# Substitutions in an antibody Fv designed against tubulin-folding protein TBCE

Target, tubulin-folding protein TBCE from Amniota: GSSGSSGQLLTLKIKCSNQPERQILEKQLPDSMTVQKVKGLLSRLLKVPVSELLLSYESSKMPGREIELENDLQPLQFYSVENGDCLLVRWSGPSSG

Starting Fv, with its heavy chain (HC) and light chain (LC) each numbered sequentially: VH: QVQLTESGPGLVAPSQSLSITCTVSGFSLSKYLMHWVRQPPGKGLEWLVVIWLRGYKDYNSALKSRLSISKDNSKSQVFLKMNSLQTDDTAMYYCARSTSMKYWGQGTTLTVSS VL: DIELTQSPATLSVTPGDSVSLSCRASQSVRSNLHWYQQKSHESPRLLIKYASFLMSGIPSRFSGSGSGTDFTLSINSVETEDFGMYFCQQSGSKVFTFGGGTKLEIK

The two are predicted to dock like this:
């Protein structure tokens, strides 16, 4: 990827963690977009409250390995999300572990 | 609050197997990836294994044939097994949470000695 | 596996000096590089994640930079509490690795 400057556009696949074989959609998102804003978009599309969404990404080089996006206030570039990676969404599951 | 606690046998003889447990609290194991990391006395950190959210497992290539990891989400426990122990497996063994490892246990010492 | 080479192995400094610690990866890890401090008989402490993000509670004299294969941890005006071991760790592949460490010691 290029520098960390704002506005570089990433083409990202979006999938559910529990059905990673199925792509929900594909979006072009700026790498400056925060995890919080991405969750807002997905909340509307999936009809799930933002507070229940957990987000990860999967590098195209490491299929099946989900890397957590733990800080909602950080942009995608903070996590080194790159063009062609997958965003994986999961819900706040049962409270038991 | 997030807590991780390792427990294990302390002392084992060469050629035996190690079984150690990481017990966690303050979070669900179904939502975070977990690691085992060891540190021989006076030496650096050596990453051993990760168990990913979907249950995939990846291992230190040099040790893969001797290692296994599993977890029990309902008991909040992660397990490490290592076969064919030798004296150079003597180390502090840690569990740690997430990709950037903010949360670590205090470690449990394994000594491999006759 | 991606090899992380830390240099120098040992830095001997006087409190007040500014230092830079190097971590070089055998192949690109993008920004998936994290820095830890470890004092004697303690678990490692995460200082910086993703090359440059300073963790809450870590003094601002610590900073990180780099991407790809070359990474630097900088400490401006070293304090006595900073002496200890420093490790880098990569998460750019499915197999994680740590560097061999740099010991920061009093001159």

All structures and binding outcomes described here were computed, not measured.

## The heavy-chain loops

The HC Y32L/L33V variant was predicted to bind less strongly than the starting Fv, which served as the first working design. The substitutions shrank two neighbouring CDR-H1 side chains and removed an aromatic ring. Neither Fv could be placed reliably on the target, so no contact explained the decline, and the pair was dropped.

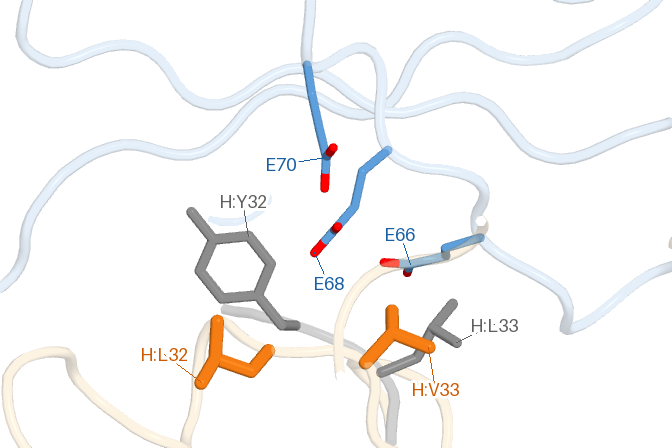
HC Y32L/L33V is shown with the old side chains in gray, the new ones in orange and target E66, E68 and E70 in blue. Throughout, dashed lines are the polar contacts of just the one model drawn; the text follows the consensus of the predictions, so the two can differ.

With HC L33R, predicted binding went down. This replaced a hydrophobic CDR-H1 side chain with a long, positively charged one. The binding mode was again uncertain both before and after, leaving the cause unresolved, and HC L33 was retained.

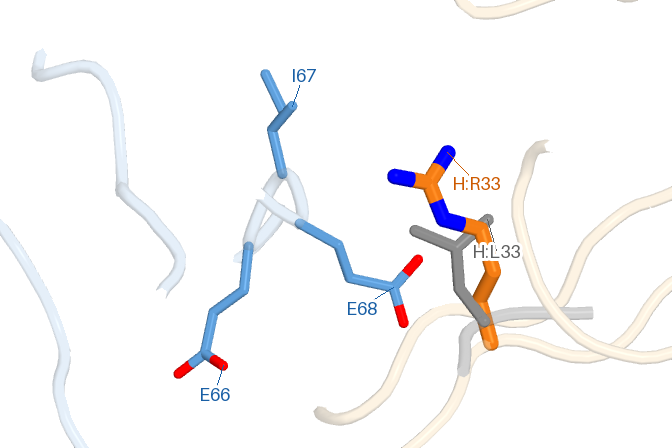
HC L33R is shown with target E66, I67 and E68.

Next came HC K31Y/S98G, which tended to improve modelled binding and became the working design. The Fv now took up a defined position, with HC Y31 in CDR-H1 resting against target R90 and HC G98 in CDR-H3 only grazing target E68. An aromatic ring is a suitable partner for arginine, which the former lysine might have repelled. Glycine could also have altered the shape of CDR-H3, however, so neither substitution could be credited alone.

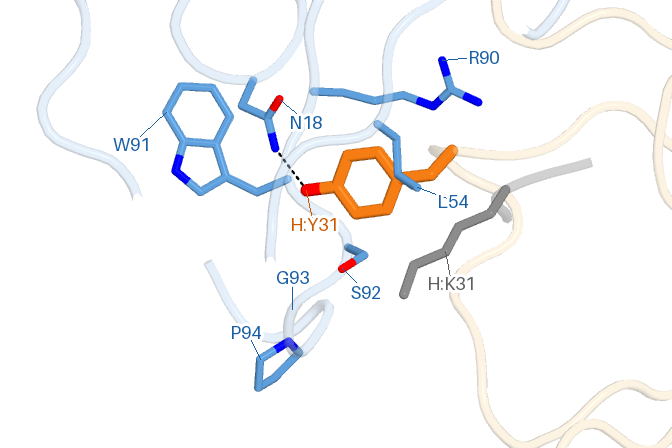
HC K31Y is shown with target residues including N18, L54, R90 and W91.

HC Y56S seemed to hurt predicted binding. In the working design, HC Y56 in CDR-H2 lay against the target loop residues G64 and R65, whereas the serine variant had no dependable placement. Glycine leaves its backbone exposed, and a large side chain can cover both that backbone and the aliphatic stem of an adjacent arginine. Serine was probably too small to do so, and the tyrosine was kept.

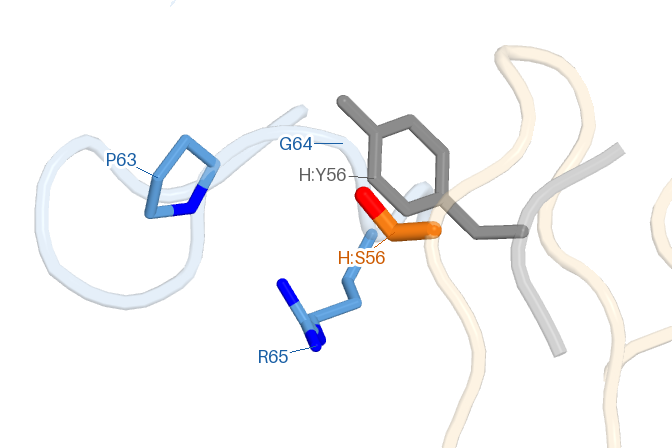
HC Y56S is shown with target P63, G64 and R65.

## CDR-L1, CDR-H2 and the surrounding loops

Once LC S31N was introduced, binding was expected to increase relative to the working design. LC S31 in CDR-L1 had made no consistent contact with the target. Asparagine formed hydrogen bonds to the backbone of target F78, in a helical segment, and to target S80 just beyond it. The longer amide side chain presumably reached polar groups that serine could not, and the substitution was carried forward.

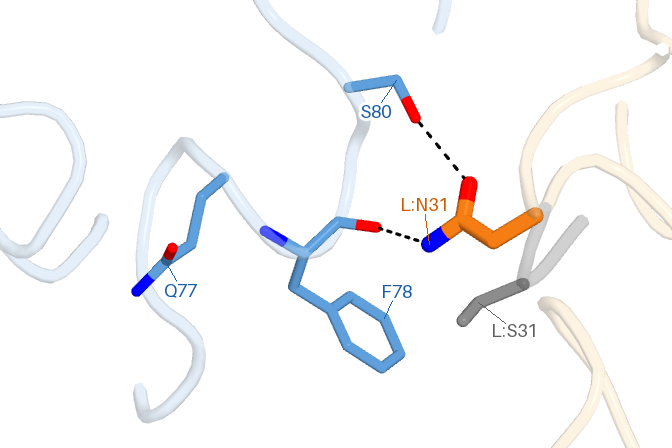
LC S31N is shown with target Q77, F78 and S80.

The HC R54L/Y56K variant was predicted to bind far less strongly and was discarded. In CDR-H2, HC R54 had formed salt bridges with target E58 and E66, while HC Y56 covered target G64 and R65. No reliable complex emerged for the variant. Leucine could not pair with the acidic residues, and lysine would have brought a positive charge toward target R65. Either effect, or both, might have caused the loss.

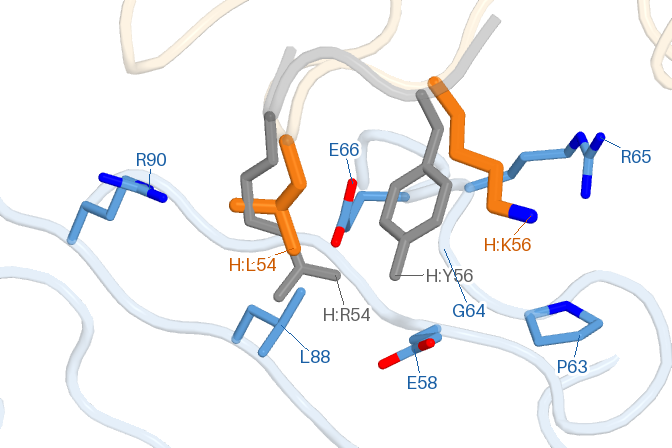
HC R54L/Y56K is shown with target residues including E58, G64, R65 and E66.

With HC Y31V/T99N and LC N31D/F53R together, computed binding fell, and the working design stood. HC Y31 had leaned on target R90, and HC T99 had touched target I67 and hydrogen-bonded to target E68. LC N31 had bonded to target F78 and S80, and LC F53 in CDR-L2 had lain against target N71, Q74 and F78. The variant could not be positioned with confidence. Removing aromatic rings and adding charges at previously neutral contacts were plausible causes, but their effects could not be separated.

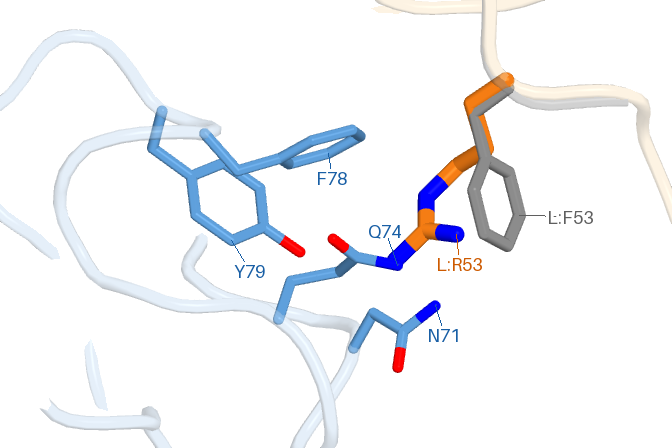
LC F53R is shown with target N71, Q74, F78 and Y79, with the variant superimposed on the earlier design's pose.

The next case was HC L53N, which tended to leave predicted binding about where it was. Leucine at this CDR-H2 position had rested against target E66, and asparagine kept that contact while adding a hydrogen bond. Elsewhere, LC R30 gained a hydrogen bond to target S80 as LC N31 lost its own, and HC T99 lost its contact with target I67 and a hydrogen bond to target E68. The gains and losses may have cancelled, and the variant was not adopted.

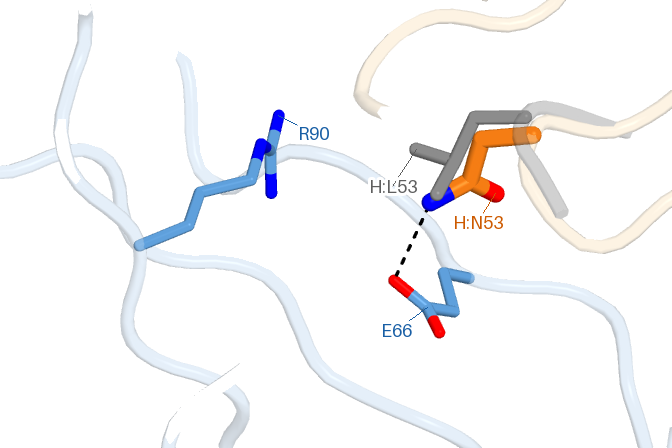
HC L53N is shown with target E66 and R90.

HC L53N/R54K/Y56I combined with LC Y50E seemed to help predicted binding, and all four substitutions entered the working design. HC N53 again added a hydrogen bond to target E66. HC K54 kept a salt bridge to target E66, though not the one arginine had made to target E58, and HC I56 took over the tyrosine's contacts with target G64 and R65. In CDR-L2, LC E50 lay against target F78 and Y79 as its predecessor had, and added a hydrogen bond to the latter, although it came close to the like-charged target E70.

Nearby, LC R30 gained a hydrogen bond to target S80 but lost a salt bridge to target E82, and LC N31 settled against target F78. HC T99 gave up the same contacts as with HC L53N alone. Because that single substitution had been roughly neutral, the gain probably required at least one of the others. CDR-H2 appeared to tolerate new side chains that preserved positive charge at position 54 and hydrophobic bulk at position 56.

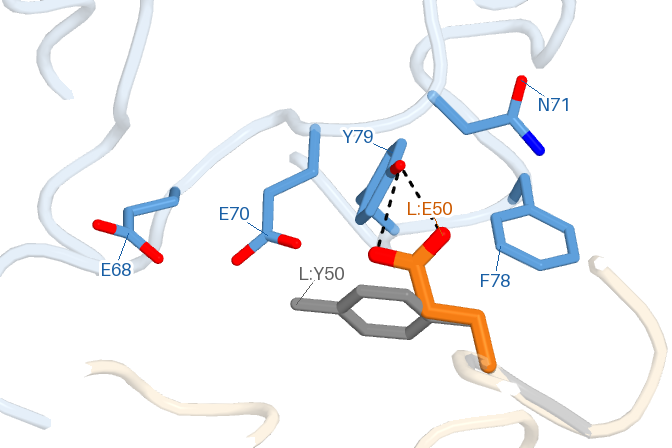
LC Y50E is shown with target residues including E70, F78 and Y79, with the old binder superimposed on the new pose.

Once HC Y31S/N53Y and LC R30L/N31Y were made, binding was expected to decrease relative to the working design, which was kept. HC S31 preserved a backbone hydrogen bond to target R90 but lacked the ring that had pressed against it. HC Y53 retained the contacts with target E66, added hydrogen bonds to target S17 and R90, and also rested on that arginine. LC L30 scarcely reached target S80, to which LC R30 had bonded, and LC Y31 touched target F78 without bonding to its backbone. The Fv also shifted, and it lost both the contact of HC Y32 with target E68 and the salt bridge from LC K49 to target E70. These scattered losses apparently outweighed the new bonds in CDR-H2.

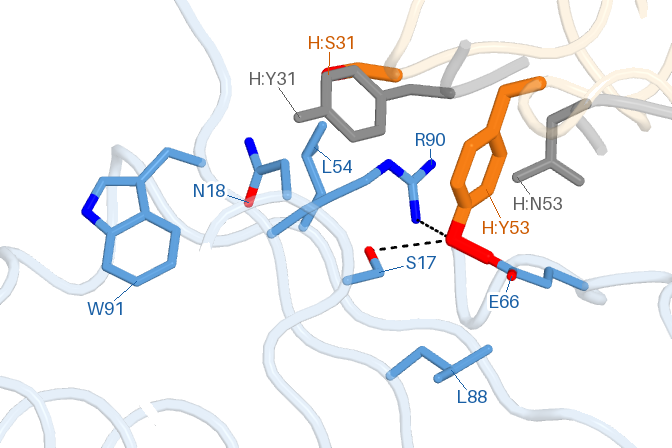
HC Y31S/N53Y is shown with target residues including S17, E66 and R90.

## Around target R65, E66 and E70

The HC W52F/I56P/D58N/S100P variant was predicted to bind much less strongly and was set aside. In CDR-H2, HC W52 had lain across target R65 and E66, HC I56 had covered target G64 and R65, and HC D58 had formed a salt bridge with target R65. In CDR-H3, HC S100 had hydrogen-bonded to target E70. The variant had no well-defined binding mode. It changed several partners of target R65 at once, removed a hydroxyl and introduced prolines that might have distorted both loops, so no single cause could be assigned.

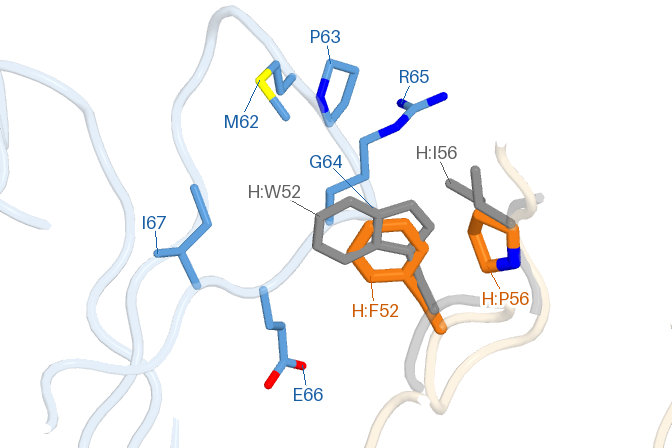
HC W52F/I56P is shown with target residues including G64, R65 and E66, with the variant superimposed on the earlier design's pose.

With HC L33Y/K54I/S100A and LC K94N, modelled binding dropped steeply, and none of the substitutions was kept. HC L33 had only brushed target E66, HC K54 had formed a salt bridge with it, and HC S100 had bonded to target E70. LC K94 in CDR-L3 had sat against target R65 despite their like charges. The variant's placement was uncertain. Losing polar partners for the target glutamates, perhaps with crowding by the new tyrosine, may have outweighed any relief of repulsion.

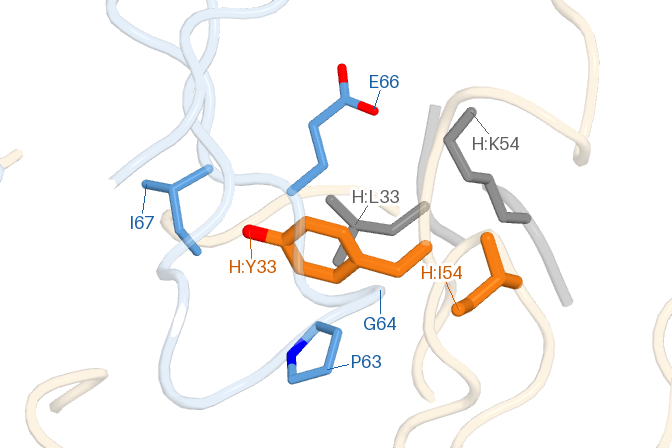
HC L33Y/K54I is shown with target P63, G64, E66 and I67.

Then came HC W52T, which tended to worsen predicted binding greatly. The tryptophan had spread its indole ring over target R65 and E66, and with threonine the Fv no longer found a consistent position. As a lone substitution, this showed that position 52 mattered in its own right, probably because a small polar side chain could not replace a broad aromatic surface beside arginine. HC W52 was retained.

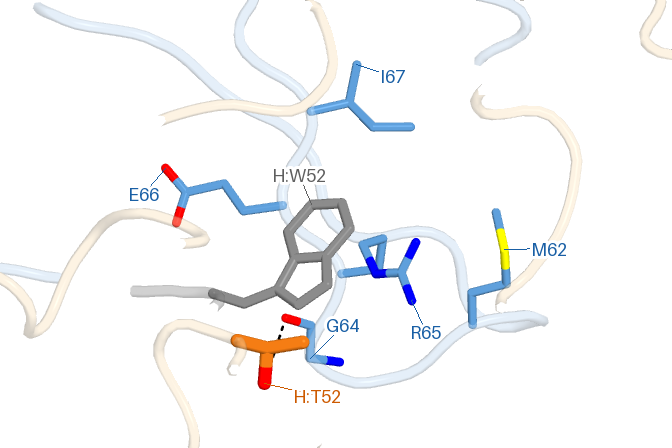
HC W52T is shown with target residues including R65, E66 and I67.

## CDR-L3 and CDR-L1

LC K94F seemed to help computed binding and joined the working design. Lysine had placed a positive charge next to target R65. Phenylalanine maintained contact with that arginine and also reached target M62. Elsewhere, LC R30 gained a hydrogen bond to the backbone of target F78, and HC Y31 lost its backbone bond to target R90. The gain plausibly came from exchanging repulsion for an aromatic ring suited to both methionine and arginine.

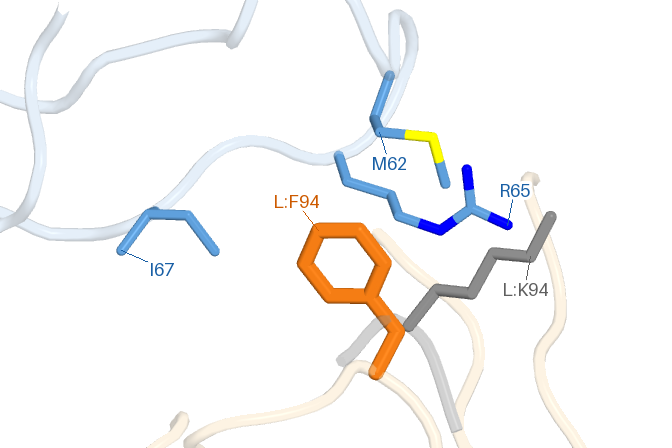
LC K94F is shown with target M62, R65 and I67.

Once LC R30F was introduced, binding was expected to decrease sharply relative to the working design. LC R30 in CDR-L1 had hydrogen-bonded to the backbone of target Q77 and F78 and to target S80, and the variant gave no trustworthy arrangement of the complex. This end of the target's helical segment seemed to call for hydrogen-bond donors, which a phenyl ring lacks. The arginine was kept.

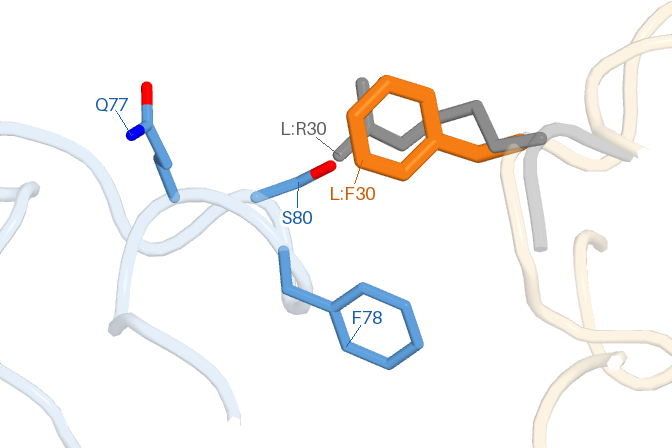
LC R30F is shown with target Q77, F78 and S80.

## The whole interface

The best design overall was the LC K94F variant, which carried HC K31Y/L53N/R54K/Y56I/S98G and LC S31N/Y50E/K94F. It was predicted to bind far better than the starting Fv, although its interface was modelled with only moderate confidence.

Final Fv: VH: QVQLTESGPGLVAPSQSLSITCTVSGFSLSYYLMHWVRQPPGKGLEWLVVIWNKGIKDYNSALKSRLSISKDNSKSQVFLKMNSLQTDDTAMYYCARGTSMKYWGQGTTLTVSS VL: DIELTQSPATLSVTPGDSVSLSCRASQSVRNNLHWYQQKSHESPRLLIKEASFLMSGIPSRFSGSGSGTDFTLSINSVETEDFGMYFCQQSGSFVFTFGGGTKLEIK

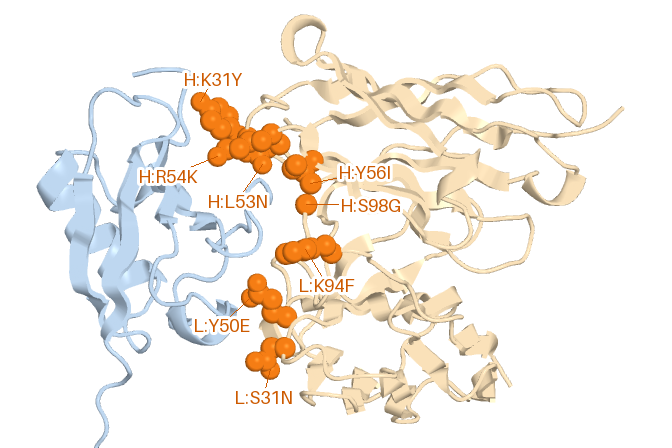
The final complex is shown with the target in pale blue, the binder in pale orange and the side chains that differ from the start as orange spheres.

The predictions favored a binder that surrounded target R65 with aromatic rings at HC 52 and LC 94, hydrophobic bulk at HC 56 and an acid at HC 58. Near target Q77 to S80, they favored arginine at LC 30 and asparagine at LC 31, although in the final model the asparagine simply rested against target F78. Single substitutions supported all of these preferences except that at HC 58.

Less direct evidence favored aromatic residues at HC 31 and 32 beside target R90, and basic or hydrogen-bonding partners for the target glutamates. In the final model, HC K54 paired with target E58, HC N53 with target E66, and HC S100 and framework residue LC K49 with target E70. LC E50 met target F78 and Y79, and LC F53 met target N71.

The predictions disfavored small polar residues at HC 52 or 56, phenylalanine at LC 30 and, relative to phenylalanine, lysine at LC 94. Combinations that removed the positive charge at HC 54 or put prolines into the contacting loops also fared poorly, as did every variant that replaced HC L33.